# Substitutions in a minibinder against an N-acetylserotonin O-methyltransferase-like protein

Target, N-acetylserotonin O-methyltransferase-like protein isoform X2 from Apocrita (possibly a single domain): MLESTVQVLASGRTILASGSPRRQDIMRHLRINAEVVPSLYDEKLDRSKYKGHGEYVQDIAKYKVHEVYERLKGDLVPPSLIIGGDTMVTMGDVIYGKPRSEVEAFQMLSSLANKQHIVYTGVCLKTPKSELQFYEAAKVKFGDISEKQIREYIKTGIKQEATVFRV

Starting minibinder, 63 residues: MDEYIVDIEIDENTITVTVYDPDGKELMTVEGNKDTFDPLILRDHTVLVMGPDKPVKIRIRYR

The predicted pose of the binder on its target:
Amino acid sequence: MLESTVQVLASGRTILASGSPRRQDIMRHLRINAEVVPSLYDEKLDRSKYKGHGEYVQDIAKYKVHEVYERLKGDLVPPSLIIGGDTMVTMGDVIYGKPRSEVEAFQMLSSLANKQHIVYTGVCLKTPKSELQFYEAAKVKFGDISEKQIREYIKTGIKQEATVFRV
Amino acid sequence: MDEYIVDIEIDENTITVTVYDPDGKELMTVEGNKDTFDPLILRDHTVLVMGPDKPVKIRIRYR
């Protein structure tokens, strides 16, 4: 687990380069006092240049961090640590985006029943002198998921940011 | 109140979490790197399989 390493690194001005409430919750869980500076990186990264989803999401996290670093490095008190990340849900070559409606959310969640999907999380940690980047691939297999379970989840999960997808 | 069972297996590099319903039916399995695993993945997925906003009992078993 990287949390003890991040806690040691977070002794000075620490930036979370994400507006994601989920990532802010992770910082709170880790007891890291991070200043939130959402990245302005436009995710134009060409997926076809990557052999796998992990390498792709790792670079997205890196470019988010780099954009914020470039904006803040000239500050009177520049960042001592910038933390960035990106997460995607995949099944084979398919990347599940944010559902645009409850109907689409139902269809997407139904497709995961009795199947394995992989959640890729890319991470970048940057200091003025060094950078660490990696990805995590969590393999998730659901059993049967009833229509009622999915509809109950959509009803509350979308509104509470506790979602399988980034909805 | 329903009691769900959460089996946790940790080997050298891998954490595997399996969730069973009260009848012993496997609801999901999550596998990841034990050092970098994001615990919020578990939260997001368990809410689906256990039901949001339901009081449940959880028995944790390590292997």

The binder's third strand paired with a target strand through backbone hydrogen bonds to K139, K141 and G143. The binder's helix lay against target V119, V140, F142 and Y153, with binder D38 and D44 forming salt bridges to target R22.

All structures, and the effect of every substitution, were inferred from computer models of the interface rather than measured. Each mutant was made from and compared with the current lead, initially the starting design.

## L27Y and L40E

The L27Y/L40E mutant ranked far lower than the starting design. On the binder's strand, Y27 kept the backbone bond to target G143 and added packing against I145 and Q149. In the helix, leucine 40 had touched target R22 and I26, whereas glutamate reached only I26. A charge may suit that nonpolar contact poorly, but neither substitution was tested alone.

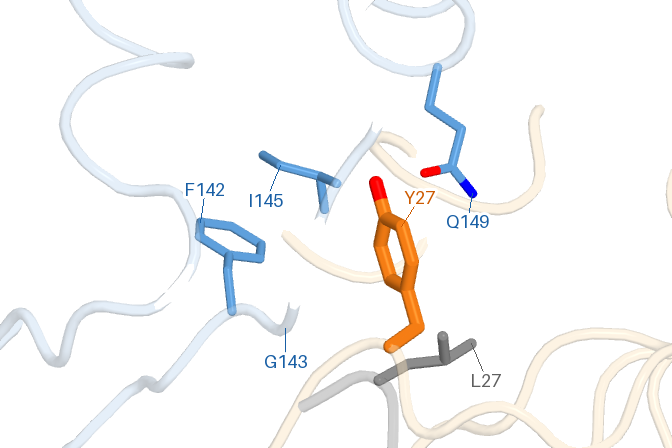
L27Y near target G143, I145 and Q149, with the old side chain gray, the new one orange and target residues blue. Only one of the repeated predictions is pictured each time, with dashes for its possible hydrogen bonds; the text follows the consensus of the predictions, so the two can differ.

## D38R

D38R was predicted to weaken binding sharply, and the mutant could not be placed reliably on the target. The aspartate, in the loop before the binder's helix, had paired with target R22. Reversing its charge probably turned attraction into repulsion.

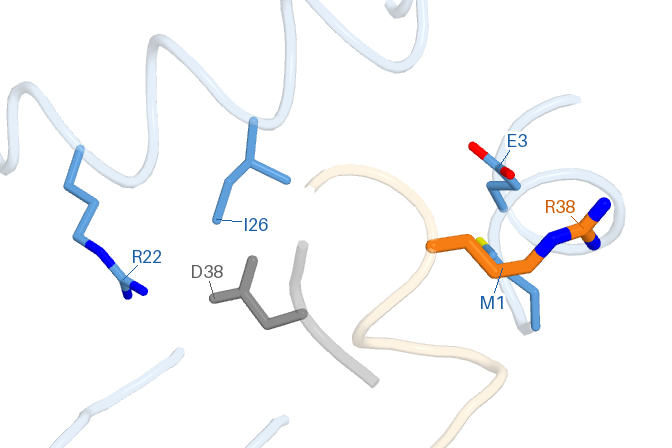
D38R overlaid on the earlier design's pose, near target M1, E3, R22 and I26.

## M28A

M28A was computed to be unfavorable. Alanine still touched target F142 from the binder's strand, but presumably covered the ring less fully than methionine. Farther away, binder D44 lost its bonds to target R22 and Y153.

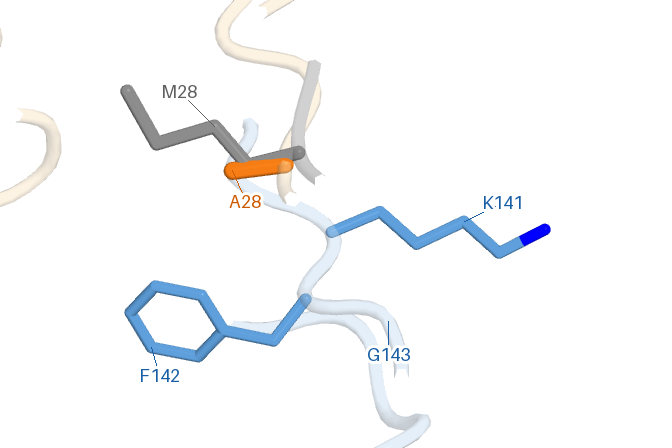
M28A beside target K141, F142 and G143.

## V30M and D53G

Together, V30M and D53G left the ranking essentially unchanged, and neither was kept. Methionine packed against target V140 as valine had, while loop residue D53 had only grazed target T156. The backbone bond from binder D44 to target Y153 disappeared here too, suggesting that it was dispensable.

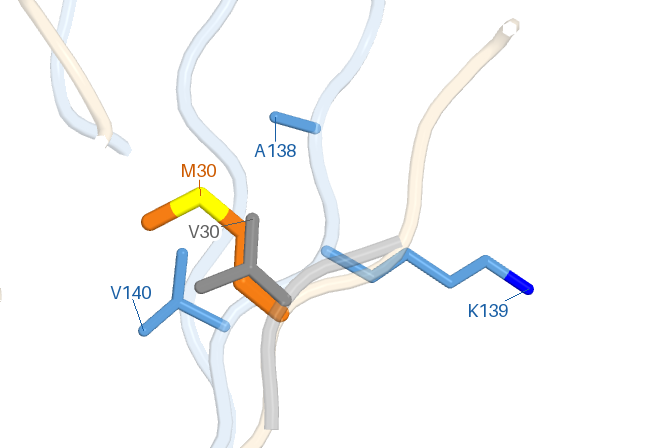
V30M beside target A138, K139 and V140.

## D38W and H45F

The D38W/H45F mutant was less likely to bind, by the model. Tryptophan traded the salt bridge with target R22 for packing on L2 and I26. In the binder's helix, phenylalanine touched target V119 and F142 but lost histidine's hydrogen bond to H117 and its contacts with V140 and V164. Aromatic bulk apparently did not repay these losses, although either substitution could have been responsible.

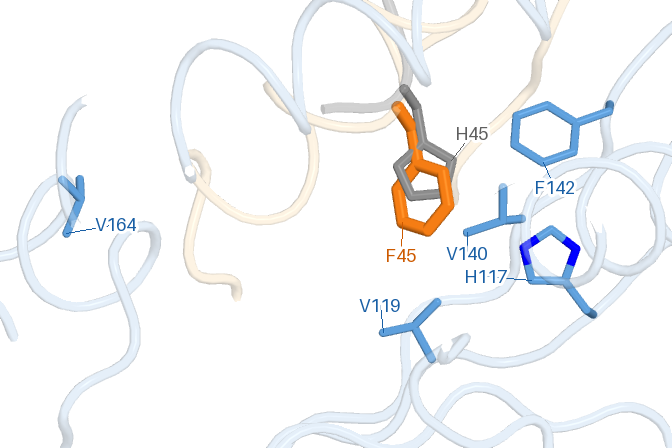
H45F among target H117, V119, V140, F142 and V164.

## L40M and V47I

Combining L40M with V47I made little difference to predicted binding, and the starting design remained the current lead. Both helix positions stayed hydrophobic. Methionine retained target I26 while losing R22, and isoleucine rested on target Y153 just as valine had.

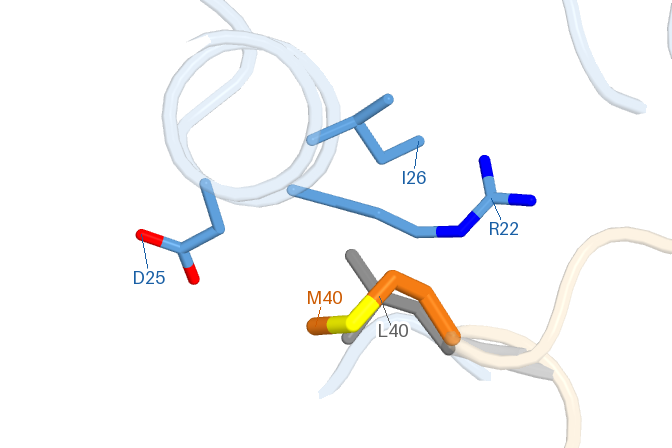
L40M near target R22, D25 and I26.

## D44E and V47G

D44E with V47G was predicted to strengthen binding, and this mutant became the current lead. Glutamate, one carbon longer than aspartate, kept the salt bridge to target R22 and hydrogen-bonded to Y153 and T163. Binder D38 switched from target R22 to R23 and gained a hydrogen bond to T121, giving each acid its own arginine. Glycine made only marginal contact with target Y153. The new polar network plausibly explained the gain, but the substitutions were not separated.

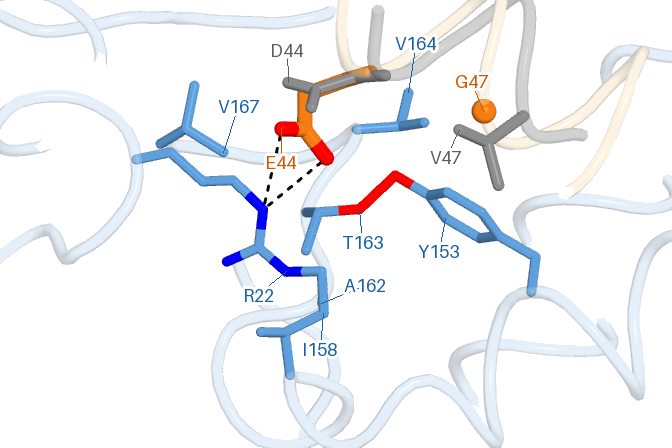
D44E and V47G near target R22, Y153 and T163.

## E44R

With E44R, the design ranked lower. Arginine reached from the binder's helix to target V164, R166 and V167, but gave up the salt bridge to R22 and the hydrogen bond to T163. As at binder position 38, this arginine-rich surface appeared to prefer an acid.

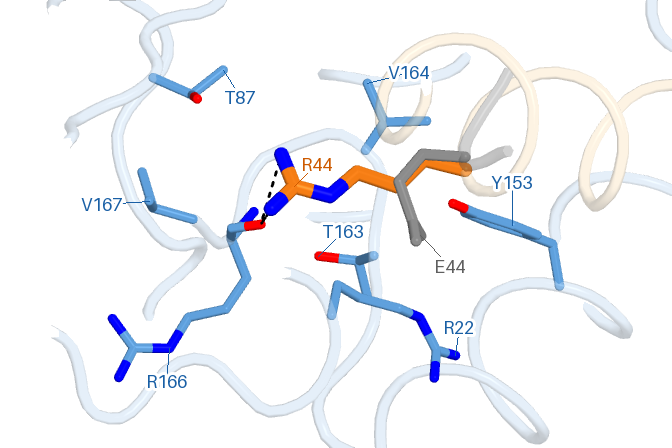
E44R near target R22, Y153, V164, R166 and V167.

## E44L and H45L

The E44L/H45L pair was computed to be strongly unfavorable, and no dependable binding arrangement emerged. Leucines could reproduce neither the bonds from binder E44 to target R22, Y153 and T163 nor the bond from binder H45 to target H117. Stripping both polar groups from the helix probably removed interactions that positioned it.

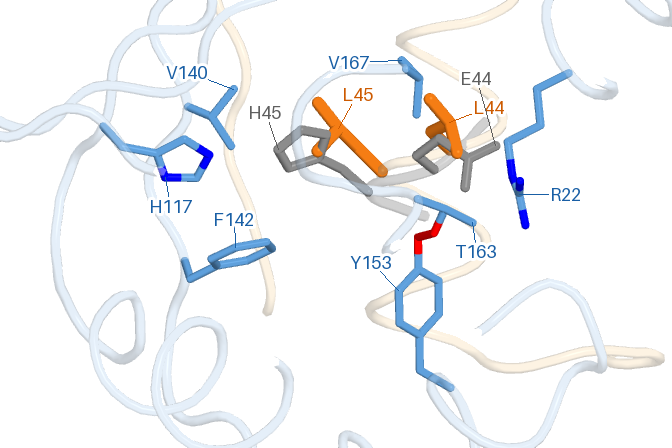
E44L and H45L overlaid on the earlier design's pose, near target R22, H117, F142 and Y153.

## L27P and P39R

L27P with P39R was predicted to diminish binding greatly, leaving the binder's placement uncertain. Binder L27 had made a backbone bond to target G143, and proline, which lacks an amide hydrogen, tends to disrupt strand pairing. Binder P39 had only brushed target I26, and arginine would add bulk and positive charge near target R23. Either change could have caused the drop.

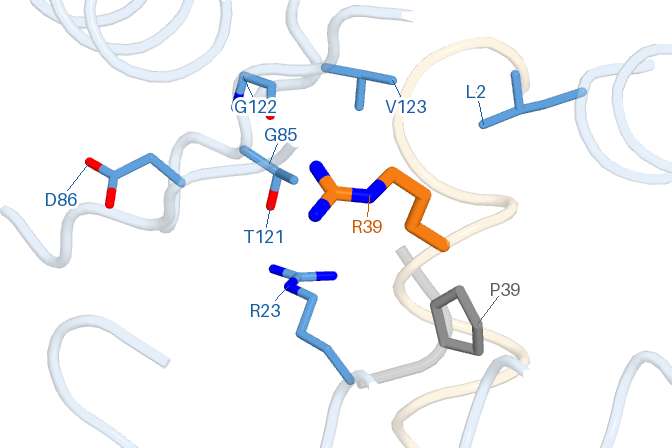
P39R overlaid on the earlier design's pose, near target L2, R23, D86 and T121.

## L40M

On its own, L40M ranked about level with the current lead and was not retained. Methionine preserved leucine's packing against target R22, R23 and I26, losing V167. Arginine side chains have nonpolar stems, which either residue could plausibly cover.

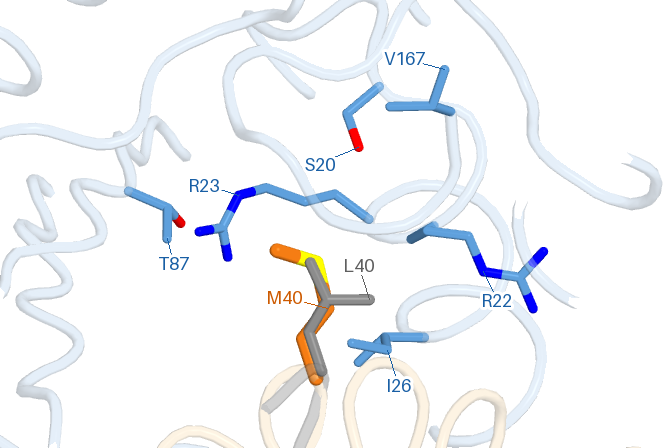
L40M beside target R22, R23, I26 and V167.

## L40I and R43F

The L40I/R43F mutant was about as likely to bind as the current lead, by the model, and was set aside. Isoleucine kept leucine's packing partners. One turn along the binder's helix, phenylalanine exchanged arginine's salt bridge with target D25 for packing on I26, so that bridge appeared replaceable.

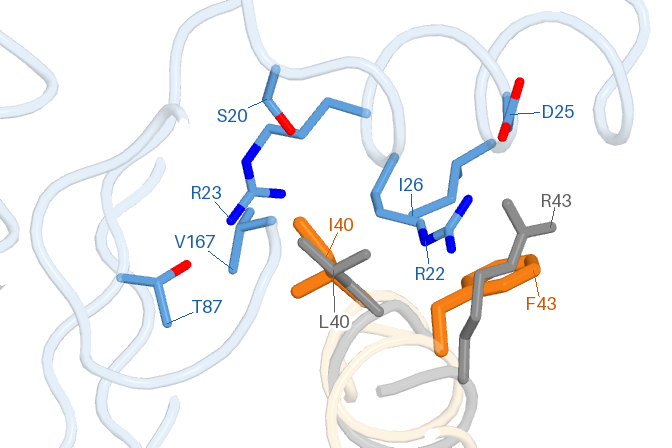
L40I and R43F near target R22, R23, D25 and I26.

## G47L

G47L was predicted to boost binding and was carried into the current lead. Where glycine had scarcely reached target Y153, leucine packed against both Y153 and T156. Binder E44 also gained a salt bridge to target R166, and binder H45 a contact with F165. Leucine probably helped by filling vacant space, and it also favors a helix more than glycine does.

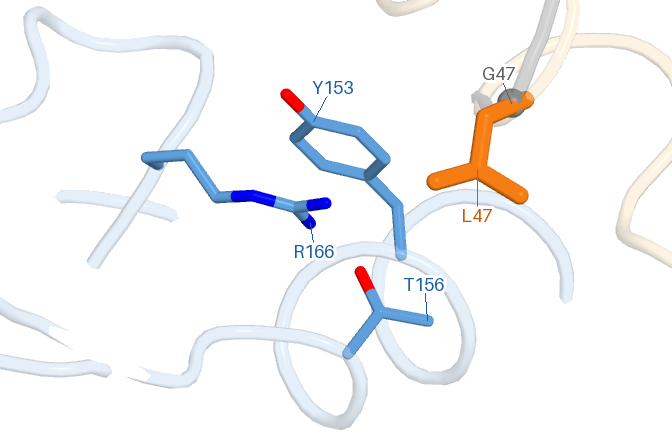
G47L beside target Y153, T156 and R166.

## L40M and L47V

Introducing L40M and L47V was computed to be unfavorable. Methionine kept leucine's contacts and added target T87, whereas the shorter valine held Y153 but lost T156. The contacts from binder E44 and H45 to target R166 and F165 also went. Because L40M had been neutral in the preceding lead, L47V was the likelier cause.

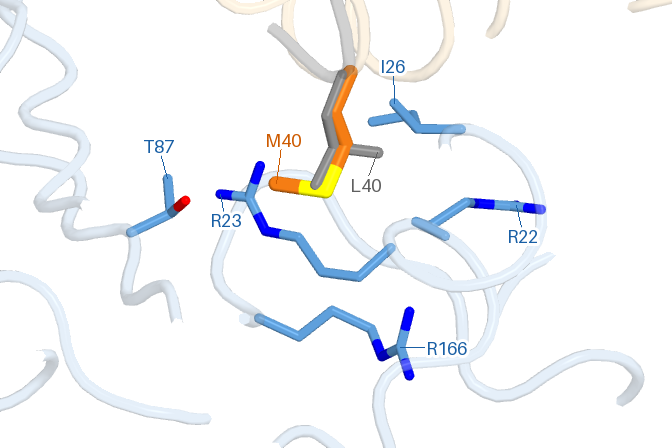
L40M near target R22, R23, I26 and T87.

## V30M and G32S

The V30M/G32S mutant ranked higher and took over as the current lead. On the binder's strand, methionine extended valine's contact with target V140 to A138. Serine hydrogen-bonded to target E136 and packed on A138, where glycine had barely met the target. V30M had brought no gain alongside D53G, which hinted at a role for serine, alone or with methionine, without establishing it.

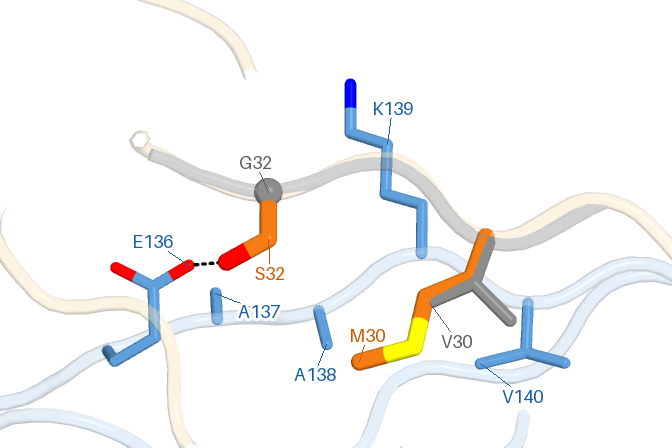
V30M and G32S along target E136 to V140.

## L40D and I41L

L40D with I41L was predicted to weaken binding. Leucine 41 touched target V119 as isoleucine had, but aspartate 40 lost the packing on target R22, R23 and I26, only skimming I26 and H29. Binder S32 and N33 also lost their hydrogen bonds to target E136. Despite the nearby arginines, position 40 seemed to need a nonpolar side chain, although both mutants with an acid there carried a second substitution.

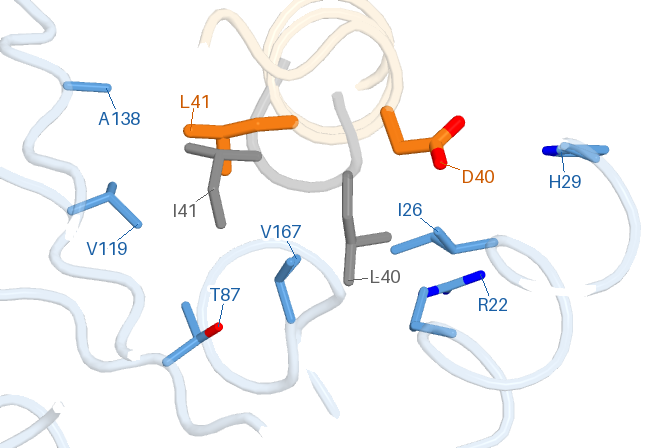
L40D and I41L near target R22, I26, H29 and V119.

## E31I

E31I had no appreciable effect on the ranking and was not adopted. Both residues made the same backbone hydrogen bond to target K139, so this strand position appeared to contribute mainly through its main chain.

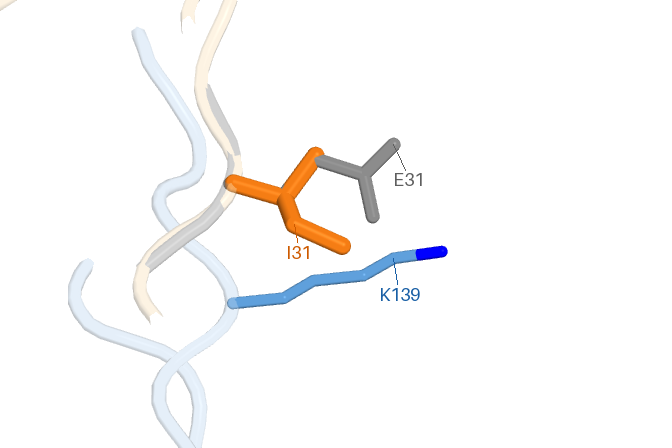
E31I opposite target K139.

## L40V

Predicted binding was about the same with L40V, and the current lead stood. Valine retained leucine's contacts with target R22, R23 and I26 and added V167. Binder R43 also lost its close approach to the like-charged target R166, without a net benefit.

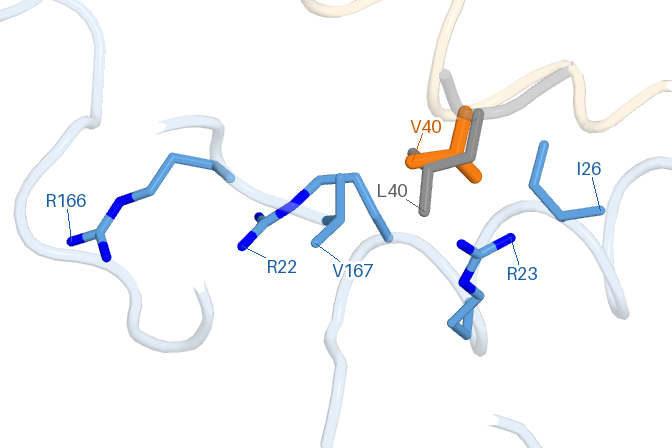
L40V among target R22, R23, I26, R166 and V167.

## Final design

The best design overall carried V30M, G32S, D44E and V47L, the last reached by way of glycine. It ranked far higher than the start, with a confidently predicted interface.

Final sequence: MDEYIVDIEIDENTITVTVYDPDGKELMTMESNKDTFDPLILREHTLLVMGPDKPVKIRIRYR

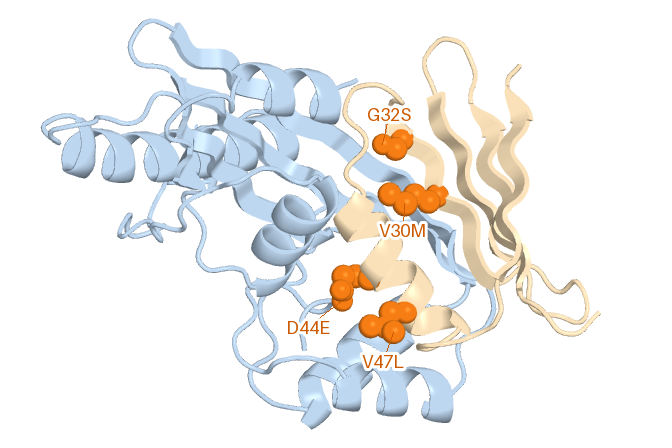
The final complex, with the target pale blue, the binder pale orange and side chains that differ from the start as orange spheres.

## What the predictions favored against this target

The predictions favored an intact binder strand, with backbone bonds from positions 27, 29 and 31 to target G143, K141 and K139. Along it, methionine was preferred to alanine at 28, against target F142. M30 and S32 were favored as a pair, offering packing on target V140 and A138 and a hydrogen bond to E136. The side chain at 31 mattered little in the one comparison made.

In and just before the binder's helix, the favored designs had acids at 38 and 44 and histidine at 45. In the final model, D38 paired with target R23, E44 hydrogen-bonded to Y153 and lay against R166, and H45 bonded to H117. Position 47 did best with leucine, long enough to span target Y153 and T156. Position 40 accepted leucine, methionine, isoleucine or valine. Binder I41, L48 and V49 supplied further nonpolar contact around target V119, F142 and Y153, but were little tested or untested.

The clearest changes to avoid were arginine at binder position 38 or 44 and alanine at 28. On the less certain evidence of double mutants, the predictions also disfavored acids at 40, nonpolar replacements for D38, E44 or H45, and proline at 27 with arginine at 39.